Side-chain swaps in an antibody Fv directed at NifT

The target is the bacterial nitrogen fixation protein NifT, or a domain of it.

Target sequence: MANIIISQAADGGLTFYMPKKDLEEKVQSLEYTQAEKWGGELKLASGQSYYIDPIIKPQLPKSLRARRMD

The site consists mostly of strands, together with a short helical turn and the N-terminus.

Starting Fv: VH: QVQLVESGGGVVRPGRSLRLSCAASGFTISDSAFNWVRQAPGKGLEWVAYIDNYENETYYRDSVKGRFTISRDDSKNTLYLQMNSLRTEDTAVYYCAREVVEISPYSPFFAYYLVWGLGTTVTVSS VL: DIVMTQSPLSLSVTPGEPASISCRSSQSLVRKFGLTYLDWYLQKPGHSPQLLIYLASNRHSGVPDRFSGSGSGTEYTLKISRVEAEDVGVYYCMQEHHGILTFGQGTKLEIK

Structure prediction before any mutation:
Amino acid sequence: MANIIISQAADGGLTFYMPKKDLEEKVQSLEYTQAEKWGGELKLASGQSYYIDPIIKPQLPKSLRARRMD
Amino acid sequence: QVQLVESGGGVVRPGRSLRLSCAASGFTISDSAFNWVRQAPGKGLEWVAYIDNYENETYYRDSVKGRFTISRDDSKNTLYLQMNSLRTEDTAVYYCAREVVEISPYSPFFAYYLVWGLGTTVTVSS
Amino acid sequence: DIVMTQSPLSLSVTPGEPASISCRSSQSLVRKFGLTYLDWYLQKPGHSPQLLIYLASNRHSGVPDRFSGSGSGTEYTLKISRVEAEDVGVYYCMQEHHGILTFGQGTKLEIK
């Protein structure tokens, strides 16, 4: 499980940050964006995907655990 | 009652090999990354190697690259350091250090810090 | 490739008096969101290192409140408001950068 921070970008999208690697990427898509179901597959602009177990939409920035998808 | 116990240290001649083990109890290692850190007699702390818990990534200090291999066996709850082609400058106490991750329900911050084992002594001499 | 420089390397303190140890990094340790992965560890004589302070200023559970950490950028300080005999040992600052750990040289604290 990767330890990440999801935050809101100025353009209304999401930013992915991995503190351990000091790595910041734009989120290209997130599978579930509803108030009552937020998470699922998170695709980065680099092409790498992660999975966040769906939760009620959190206040951002939010520290999360995510599973890397191959 | 969380504990890390290193073993496998000893006295060996240069060019020989040792395998260090770090046995974990009171927690499951599958959720943690680990480091090996060493301390030569009368000297400070020196990072040796790192292994993560999710991408099979390993990092090594330059002076041990190609000679040392960090590994983990999550089914045995044990971390290893295979040390080949030992040199006198590898003489040290070797610590296994668990990377603890804390996520506060009251903060968006991760904390990463080390919890250290007891250490095992490696002496490389002619 | 971050260098951590501690000063002083040795410190002799009368019990009850304050102590201050500084740690300087060769580049800023501040990351996104102000995250600063700078730790302080104490290695008591004959023991493994133990955590005192993490994220530059947060005391670990069970650490007495006479210990405090501060700093930002490239300058960090560990303060002990009233030194006690149990505080003897070697203090290390440590930073993490891209999975690589770097320690300061250590500061030996003794009782005068």
């Amino acid at each position: 499980m990767a330890n990440i921070i999801i935050s809101q970008a100025a353009d209304g999208g999401l930013t992915f940050y991995m503190p351990k690697k000091d790595l910041e990427e734009k989120v290209q898509s997130l599978e579930y964006t509803q108030a009552e179901k937020w998470g699922g597959e998170l695709k980065l602009a680099s092409g790498q995907s992660y999975y966040i177990d769906p939760i009620i939409k959190p206040q951002l920035p939010k520290s999360l655990r995510a599973r890397r998808m191959d | 009652q969380v504990q890390l116990v290193e073993s496998g240290g000893g006295v060996v001649r240069p060019g020989r090999s040792l395998r260090l083990s770090c046995a974990a109890s009171g927690f499951t290692i599958s959720d943690s990354a680990f480091n090996w850190v060493r301390q030569a007699p009368g000297k400070g702390l020196e990072w040796v190697a790192y292994i993560d818990n999710y991408e099979n990534e390993t990092y090594y200090r330059d002076s041990v690259k190609g000679r040392f291999t960090i590994s983990r066996d999550d089914s045995k709850n044990t971390l290893y350091l295979q040390m080949n082609s030992l040199r006198t400058e590898d003489t040290a106490v070797y610590y296994c250090a668990r990377e603890v991750v804390e996520i506060s329900p009251y903060s968006p911050f991760f904390a990463y810090y080390l919890v250290w084992g007891l250490g095992t002594t490696v002496t490389v001499s002619s | 490739d971050i260098v951590m420089t501690q000063s002083p390397l040795s410190l002799s303190v009368t019990p009850g008096e304050p102590a201050s140890i500084s740690c300087r990094s060769s580049q800023s340790l501040v990351r996104k969101f102000g995250l600063t992965y700078l730790d302080w560890y104490l290695q008591k004589p004959g023991h493994s290192p133990q955590l005192l302070i993490y994220l530059a200023s947060n005391r670990h559970s069970g650490v007495p409140d006479r210990f405090s950490g501060s700093g930002s950028g490239t300058e960090y300080t560990l303060k002990i408001s009233r030194v006690e005999a149990e505080d003897v040992g070697v203090y290390y600052c440590m930073q993490e950068h891209h999975g690589i750990l770097t320690f300061g040289q250590g500061t030996k604290l003794e009782i005068k």

The turn spans P19, K20 and K21, and the strands contribute N3, I5, Y17, D22, E24, K62 to R65, and R68, among others. Binder residues carry the prefix H: (heavy chain) or L: (light chain), and target residues have none. Numbering is sequential along each chain and follows no antibody scheme. All structures and binding outcomes here are computed, not measured. Each variant is made from and compared with the working design, the best so far.

1. H:Y50D replaces a CDR-H2 tyrosine that rests against K20. The predicted bottom line is unaffected binding. The aspartate makes no steady target contact, while H:E99 gains contact with K20, which may compensate. The starting Fv remains the working design.

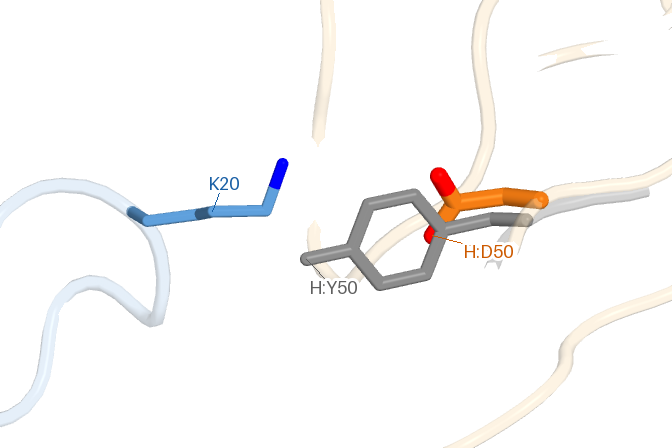
H:Y50D beside K20, with the old side chain gray, the new one orange and target residues blue. These views use one predicted model apiece and draw its polar contacts as dashes; the discussion ignores those that don't recur across predictions.

2. L:Y37L replaces a CDR-L1 tyrosine lying against P19. Following this swap, the target is expected to be bound better than by the working design. The leucine only grazes P19 and K20, but CDR-H3 contacts shift: H:E99 meets K20, H:V101 meets N3, and H:P108 trades P61 for K62. A smaller side chain may let the neighboring loop settle more favorably. The swap is carried forward.

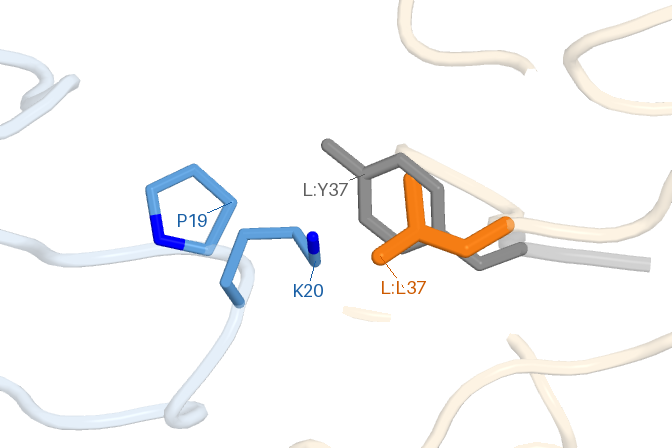
L:Y37L with target residues P19 and K20.

3. H:V101Q and L:R31W are made together. The CDR-H3 valine touches N3, and the CDR-L1 arginine lies against D22 and hydrogen-bonds to the P19 backbone. The computed outcome, relative to the working design, is a large loss. The glutamine adds hydrogen bonds to N3 and, through its backbone, R65, but the tryptophan has no steady partner. Losing the arginine is a plausible cause, although the pair does not separate the effects.

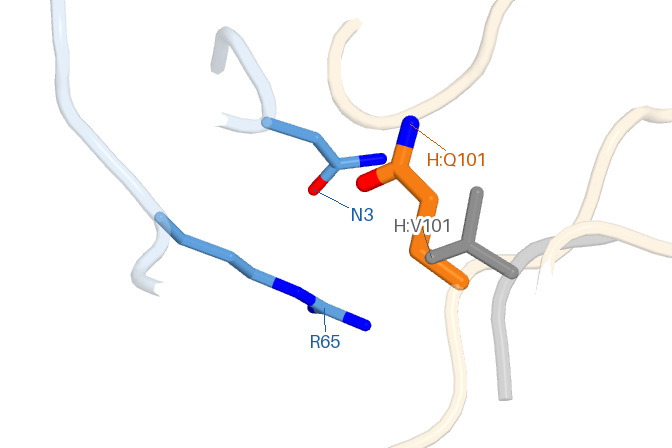
H:V101Q with target residues N3 and R65.

4. L:R31F changes only that arginine, the partner of P19 and D22. Against the working design, it is predicted to lose heavily on binding. The phenylalanine merely brushes Y17 and D22. Its ring offers neither a hydrogen-bond donor nor a positive charge, and probably suits this acidic spot poorly.

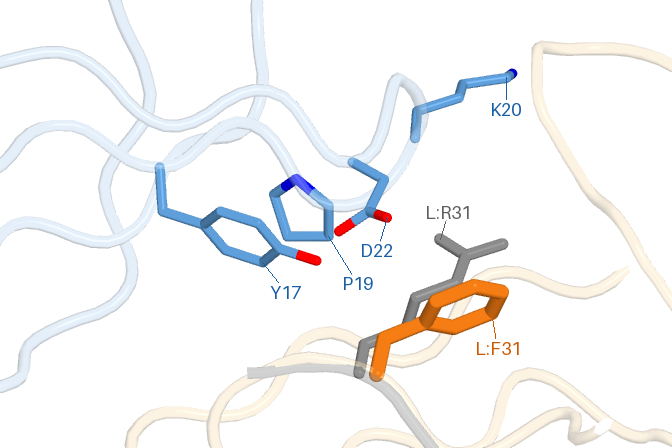
L:R31F with target residues Y17, P19, K20 and D22.

5. L:K32H replaces a CDR-L1 lysine that forms a salt bridge with E24 and meets Y17 through both packing and a backbone hydrogen bond. Applied to this binder, the swap is predicted to be detrimental. Histidine still touches Y17 but offers E24 only a hydrogen bond. A shorter, mostly neutral side chain is probably a poor substitute in that charge pair.

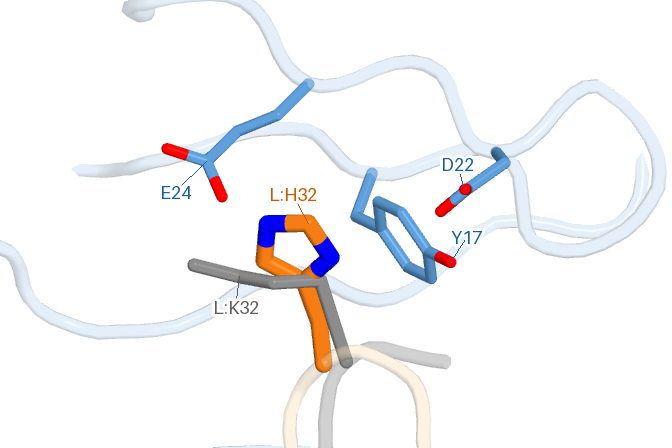
L:K32H with target residues Y17, D22 and E24.

6. H:F110R replaces a CDR-H3 phenylalanine nestled against N3, S63, L64 and R65, with a backbone hydrogen bond to S63. In the model, this variant falls far short of the working design. Arginine keeps the S63 and R65 contacts but gives up N3 and L64. The likely costs are lost aromatic packing and a positive charge beside R65.

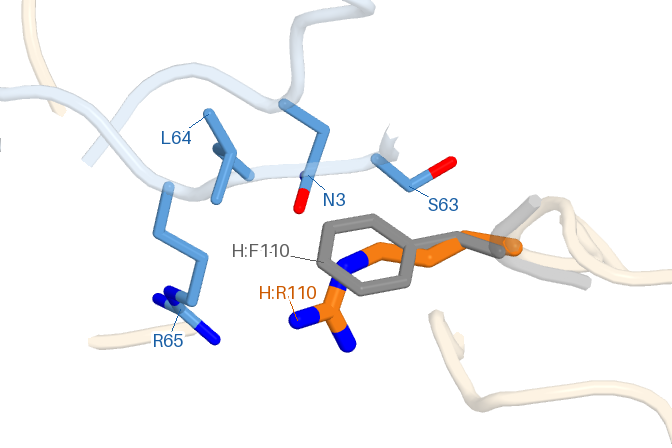
H:F110R with target residues N3, S63, L64 and R65.

7. L:R31G removes the side chain that reaches D22 and the P19 backbone. The computed verdict is poorer binding. Glycine makes only glancing contact with Y17. The loss is smaller than with phenylalanine, suggesting that removing the arginine carries one cost and accommodating a bulky ring adds another.

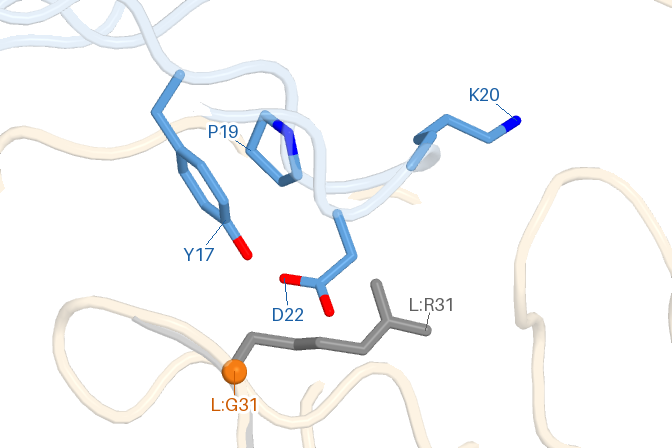
L:R31G with target residues Y17, P19, K20 and D22.

8. H:Y54E replaces a CDR-H2 tyrosine that covers M1 and A2. After this swap, the target is expected to be held less well than by the working design. Glutamate touches M1 and R68 and hydrogen-bonds to their backbones, but leaves A2. The new bonds apparently do not repay the loss of the ring and the cost of drawing a carboxylate out of water.

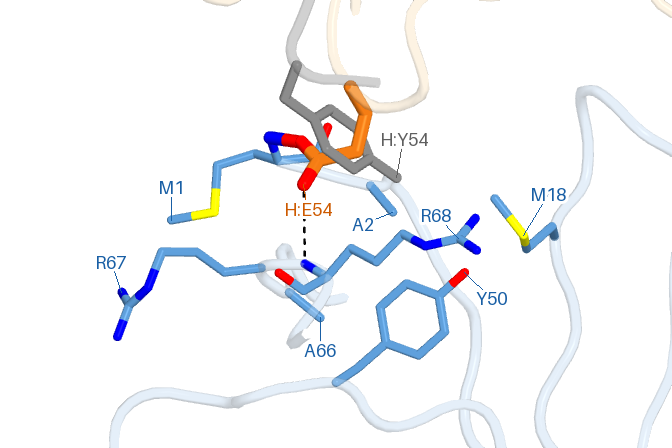
H:Y54E with nearby target residues, including M1, A2, M18 and R68.

9. H:E55S is combined with H:F109I. The CDR-H2 glutamate forms salt bridges with K21 and R68, and the CDR-H3 phenylalanine sits against I5 and P61. Compared with the working design, the modelled outcome is a loss. Serine touches R68 without any salt bridge, isoleucine only skims S63, and neighboring H:F110 loses its L64 contact and S63 hydrogen bond. Either swap could be responsible.

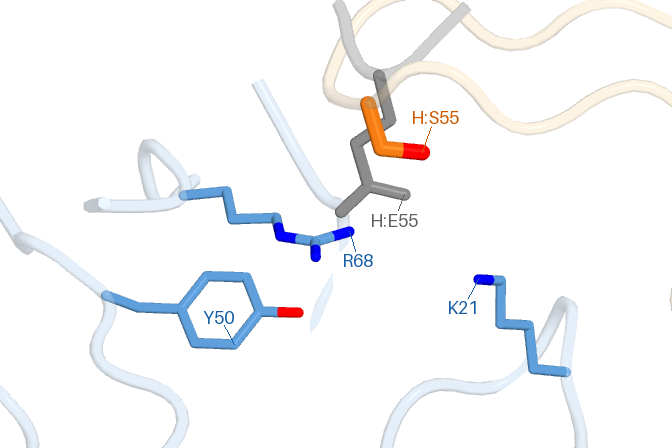
H:E55S with target residues K21, Y50 and R68.

10. L:R31G is paired with L:E96D. The arginine contacts P19 and D22, while the CDR-L3 glutamate lies along K20 and forms a salt bridge with it. Against the working design, the pair is predicted to lose on binding. Glycine has no steady contact, and aspartate keeps the salt bridge without the packing. L:R31G alone gives a comparable loss, so the contribution of L:E96D is unclear here.

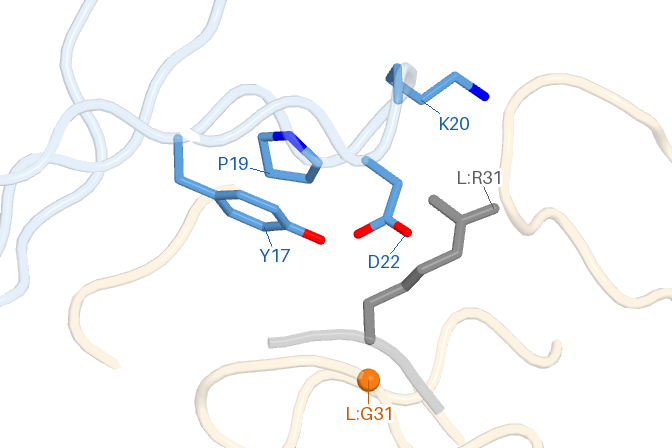
L:R31G, from the paired swap, with target residues Y17, P19, K20 and D22.

11. H:E55D shortens the acidic side chain that bridges K21 and R68. In this binder, the swap is predicted to be strongly detrimental. Aspartate pairs with R68 but not K21, and both H:F109 and L:F33 lose touch with P61. The shorter reach may shift the Fv on the target, although the contacts do not fully explain so large an effect.

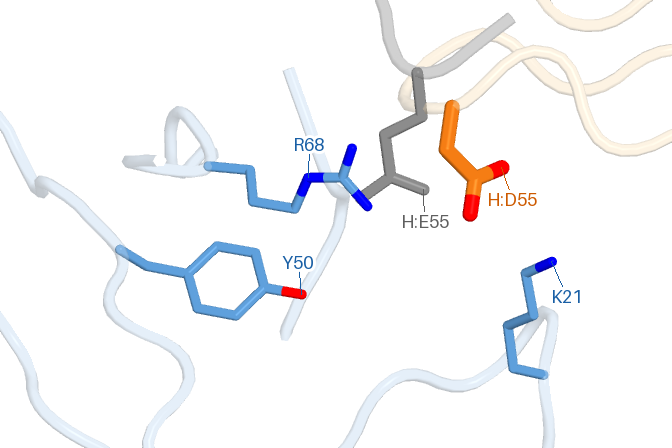
H:E55D with target residues K21, Y50 and R68.

12. H:Y54H and L:L35E alter the tyrosine over M1 and A2 and a CDR-L1 leucine resting on P19. In the model, the binder bearing both greatly underperforms the working design. Histidine touches M1 and hydrogen-bonds to its backbone but loses A2, while glutamate stays against P19. A charge beside nonpolar proline and a smaller ring at the target's N-terminus may both contribute.

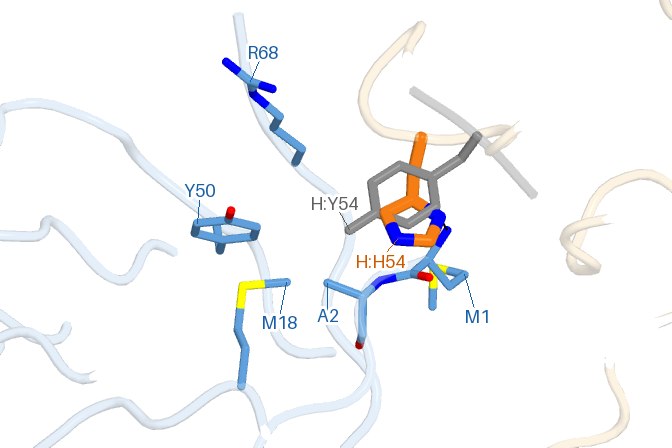
H:Y54H with nearby target residues, including M1, A2, M18 and R68.

13. L:G99A adds a methyl group to a CDR-L3 glycine in marginal contact with K20. The predicted bottom line is poorer binding. Alanine touches K20 just as lightly, so the contacts do not explain the result. The working design still carries only L:Y37L.

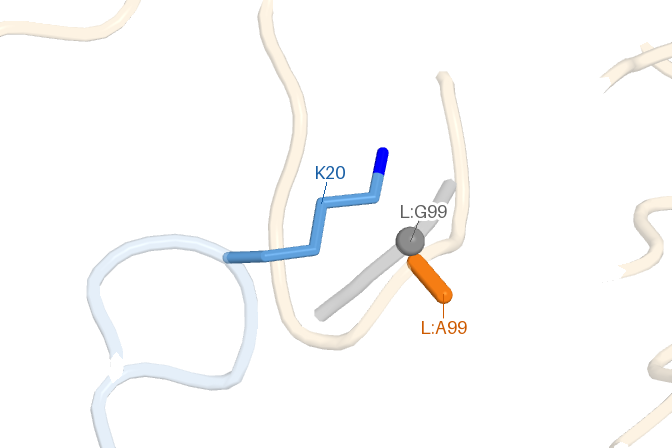
L:G99A with target residue K20.

14. L:H98K replaces a CDR-L3 histidine that touches K21 and hydrogen-bonds to its backbone. Following this swap, the target is expected to be bound better than by the working design. Lysine lies against D22, and adjacent L:H97 gains packing and a hydrogen bond there, while L:R31 loses its bond to P19. Added positive charge and closer contact around acidic D22 plausibly account for the gain. The swap is carried forward.

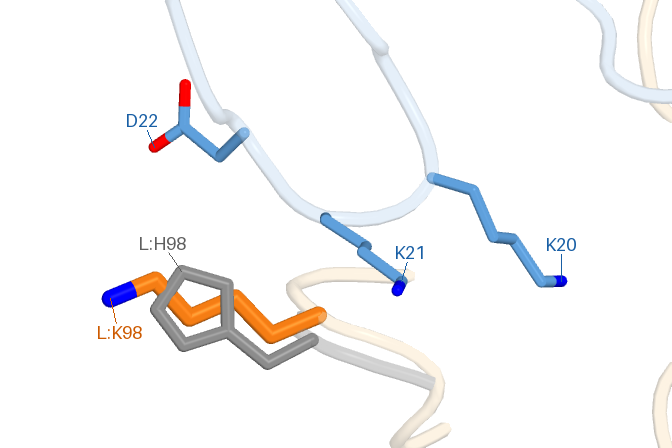
L:H98K with target residues K20, K21 and D22.

15. L:E96D, now alone, shortens the glutamate that lies along K20 and pairs with its charge. Relative to the working design, the computed outcome is a loss. Aspartate retains both interactions, but H:Y54 loses M18, H:F110 loses R65 and H:Y112 loses N3, while other contacts form. Reaching K20 with a shorter side chain may displace the heavy chain, though the local contacts give no clear explanation.

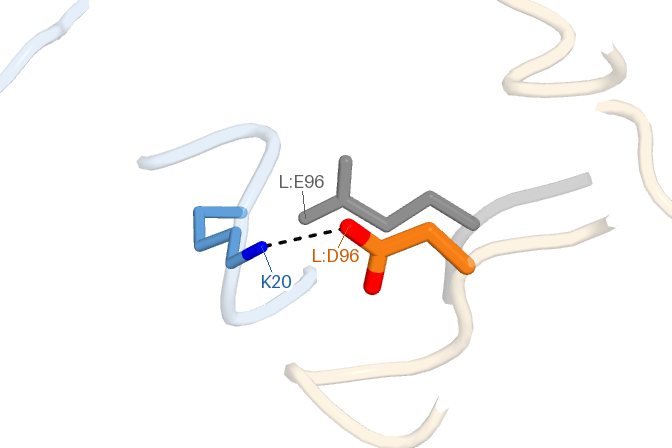
L:E96D with target residue K20.

16. H:L114Y is combined with L:G99N. The CDR-H3 leucine has no steady target contact, and the glycine now shares a backbone-to-backbone hydrogen bond with K20. Against the working design, the pair is predicted to win on binding. Tyrosine hydrogen-bonds to K20, while asparagine keeps the backbone bond and adds a hydrogen bond to K21. Extra polar partners for these lysines probably help, but neither swap can be credited alone. Both are carried forward.

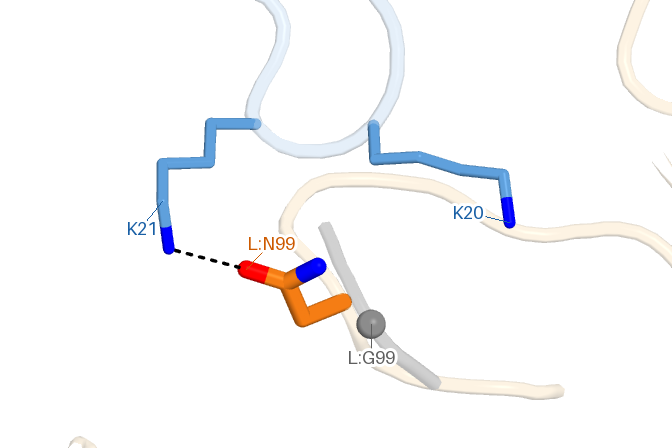
L:G99N with target residues K20 and K21.

17. H:E55K reverses the charge of a glutamate that, in the current working design, touches and pairs with R68 but no longer bridges K21. Applied to this binder, the swap is predicted to be neutral. Lysine still lies against R68, despite the like charges of R68 and K21. Given the aspartate result, length may matter more than charge here, although the two swaps are made in different backgrounds. The glutamate is retained.

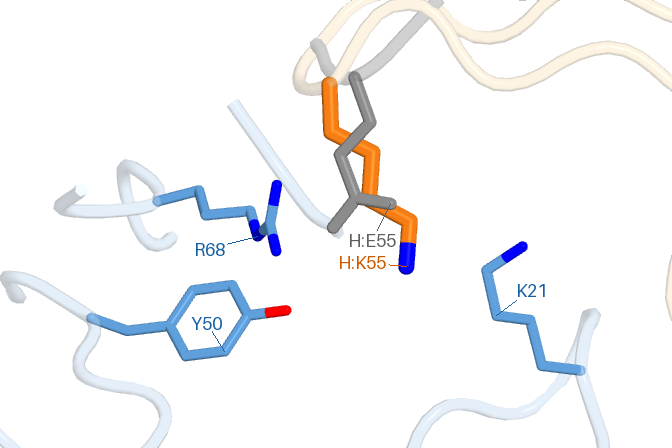
H:E55K with target residues K21, Y50 and R68.

The best design overall is variant 16, which carries L:Y37L, L:H98K, L:G99N and H:L114Y. It is predicted to bind far better than the starting Fv, and its interface is modelled with confidence.

Final Fv: VH: QVQLVESGGGVVRPGRSLRLSCAASGFTISDSAFNWVRQAPGKGLEWVAYIDNYENETYYRDSVKGRFTISRDDSKNTLYLQMNSLRTEDTAVYYCAREVVEISPYSPFFAYYYVWGLGTTVTVSS VL: DIVMTQSPLSLSVTPGEPASISCRSSQSLVRKFGLTLLDWYLQKPGHSPQLLIYLASNRHSGVPDRFSGSGSGTEYTLKISRVEAEDVGVYYCMQEHKNILTFGQGTKLEIK

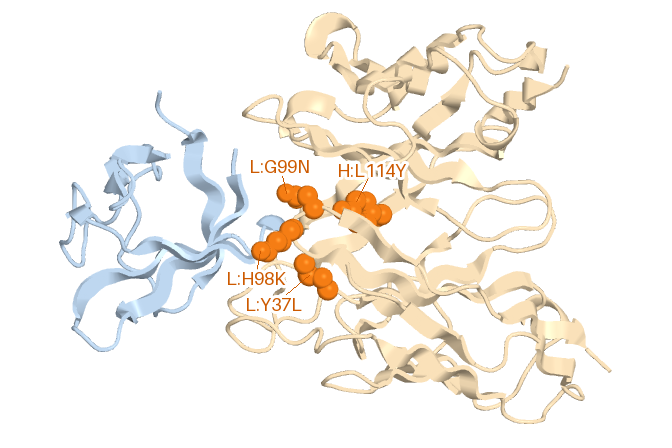
The final complex, with the target pale blue, the binder pale orange and side chains that differ from the start as orange spheres.

The predictions favor a binder that matches the charges on and beside the target's helical turn. K20 and K21 are met by the acids H:E57, H:E99 and L:E96, the last preferred over aspartate, and by the hydrogen-bonding H:Y114 and L:N99, favored as a pair. D22 and E24 call for long, basic side chains at L:31, L:32 and L:98. Around this polar center, the predictions favor aromatic rings at H:110, against N3 and S63 to R65, and at H:54, over M1 and A2. H:F109 and L:F33 cover I5 and P61, L:L35 covers P19, and leucine is preferred to tyrosine at L:37. The swaps predicted to be worth avoiding are an aromatic residue or glycine at L:31, histidine at L:32, arginine at H:110, glutamate at H:54, alanine at L:99, and shortened acids at H:55 or L:96.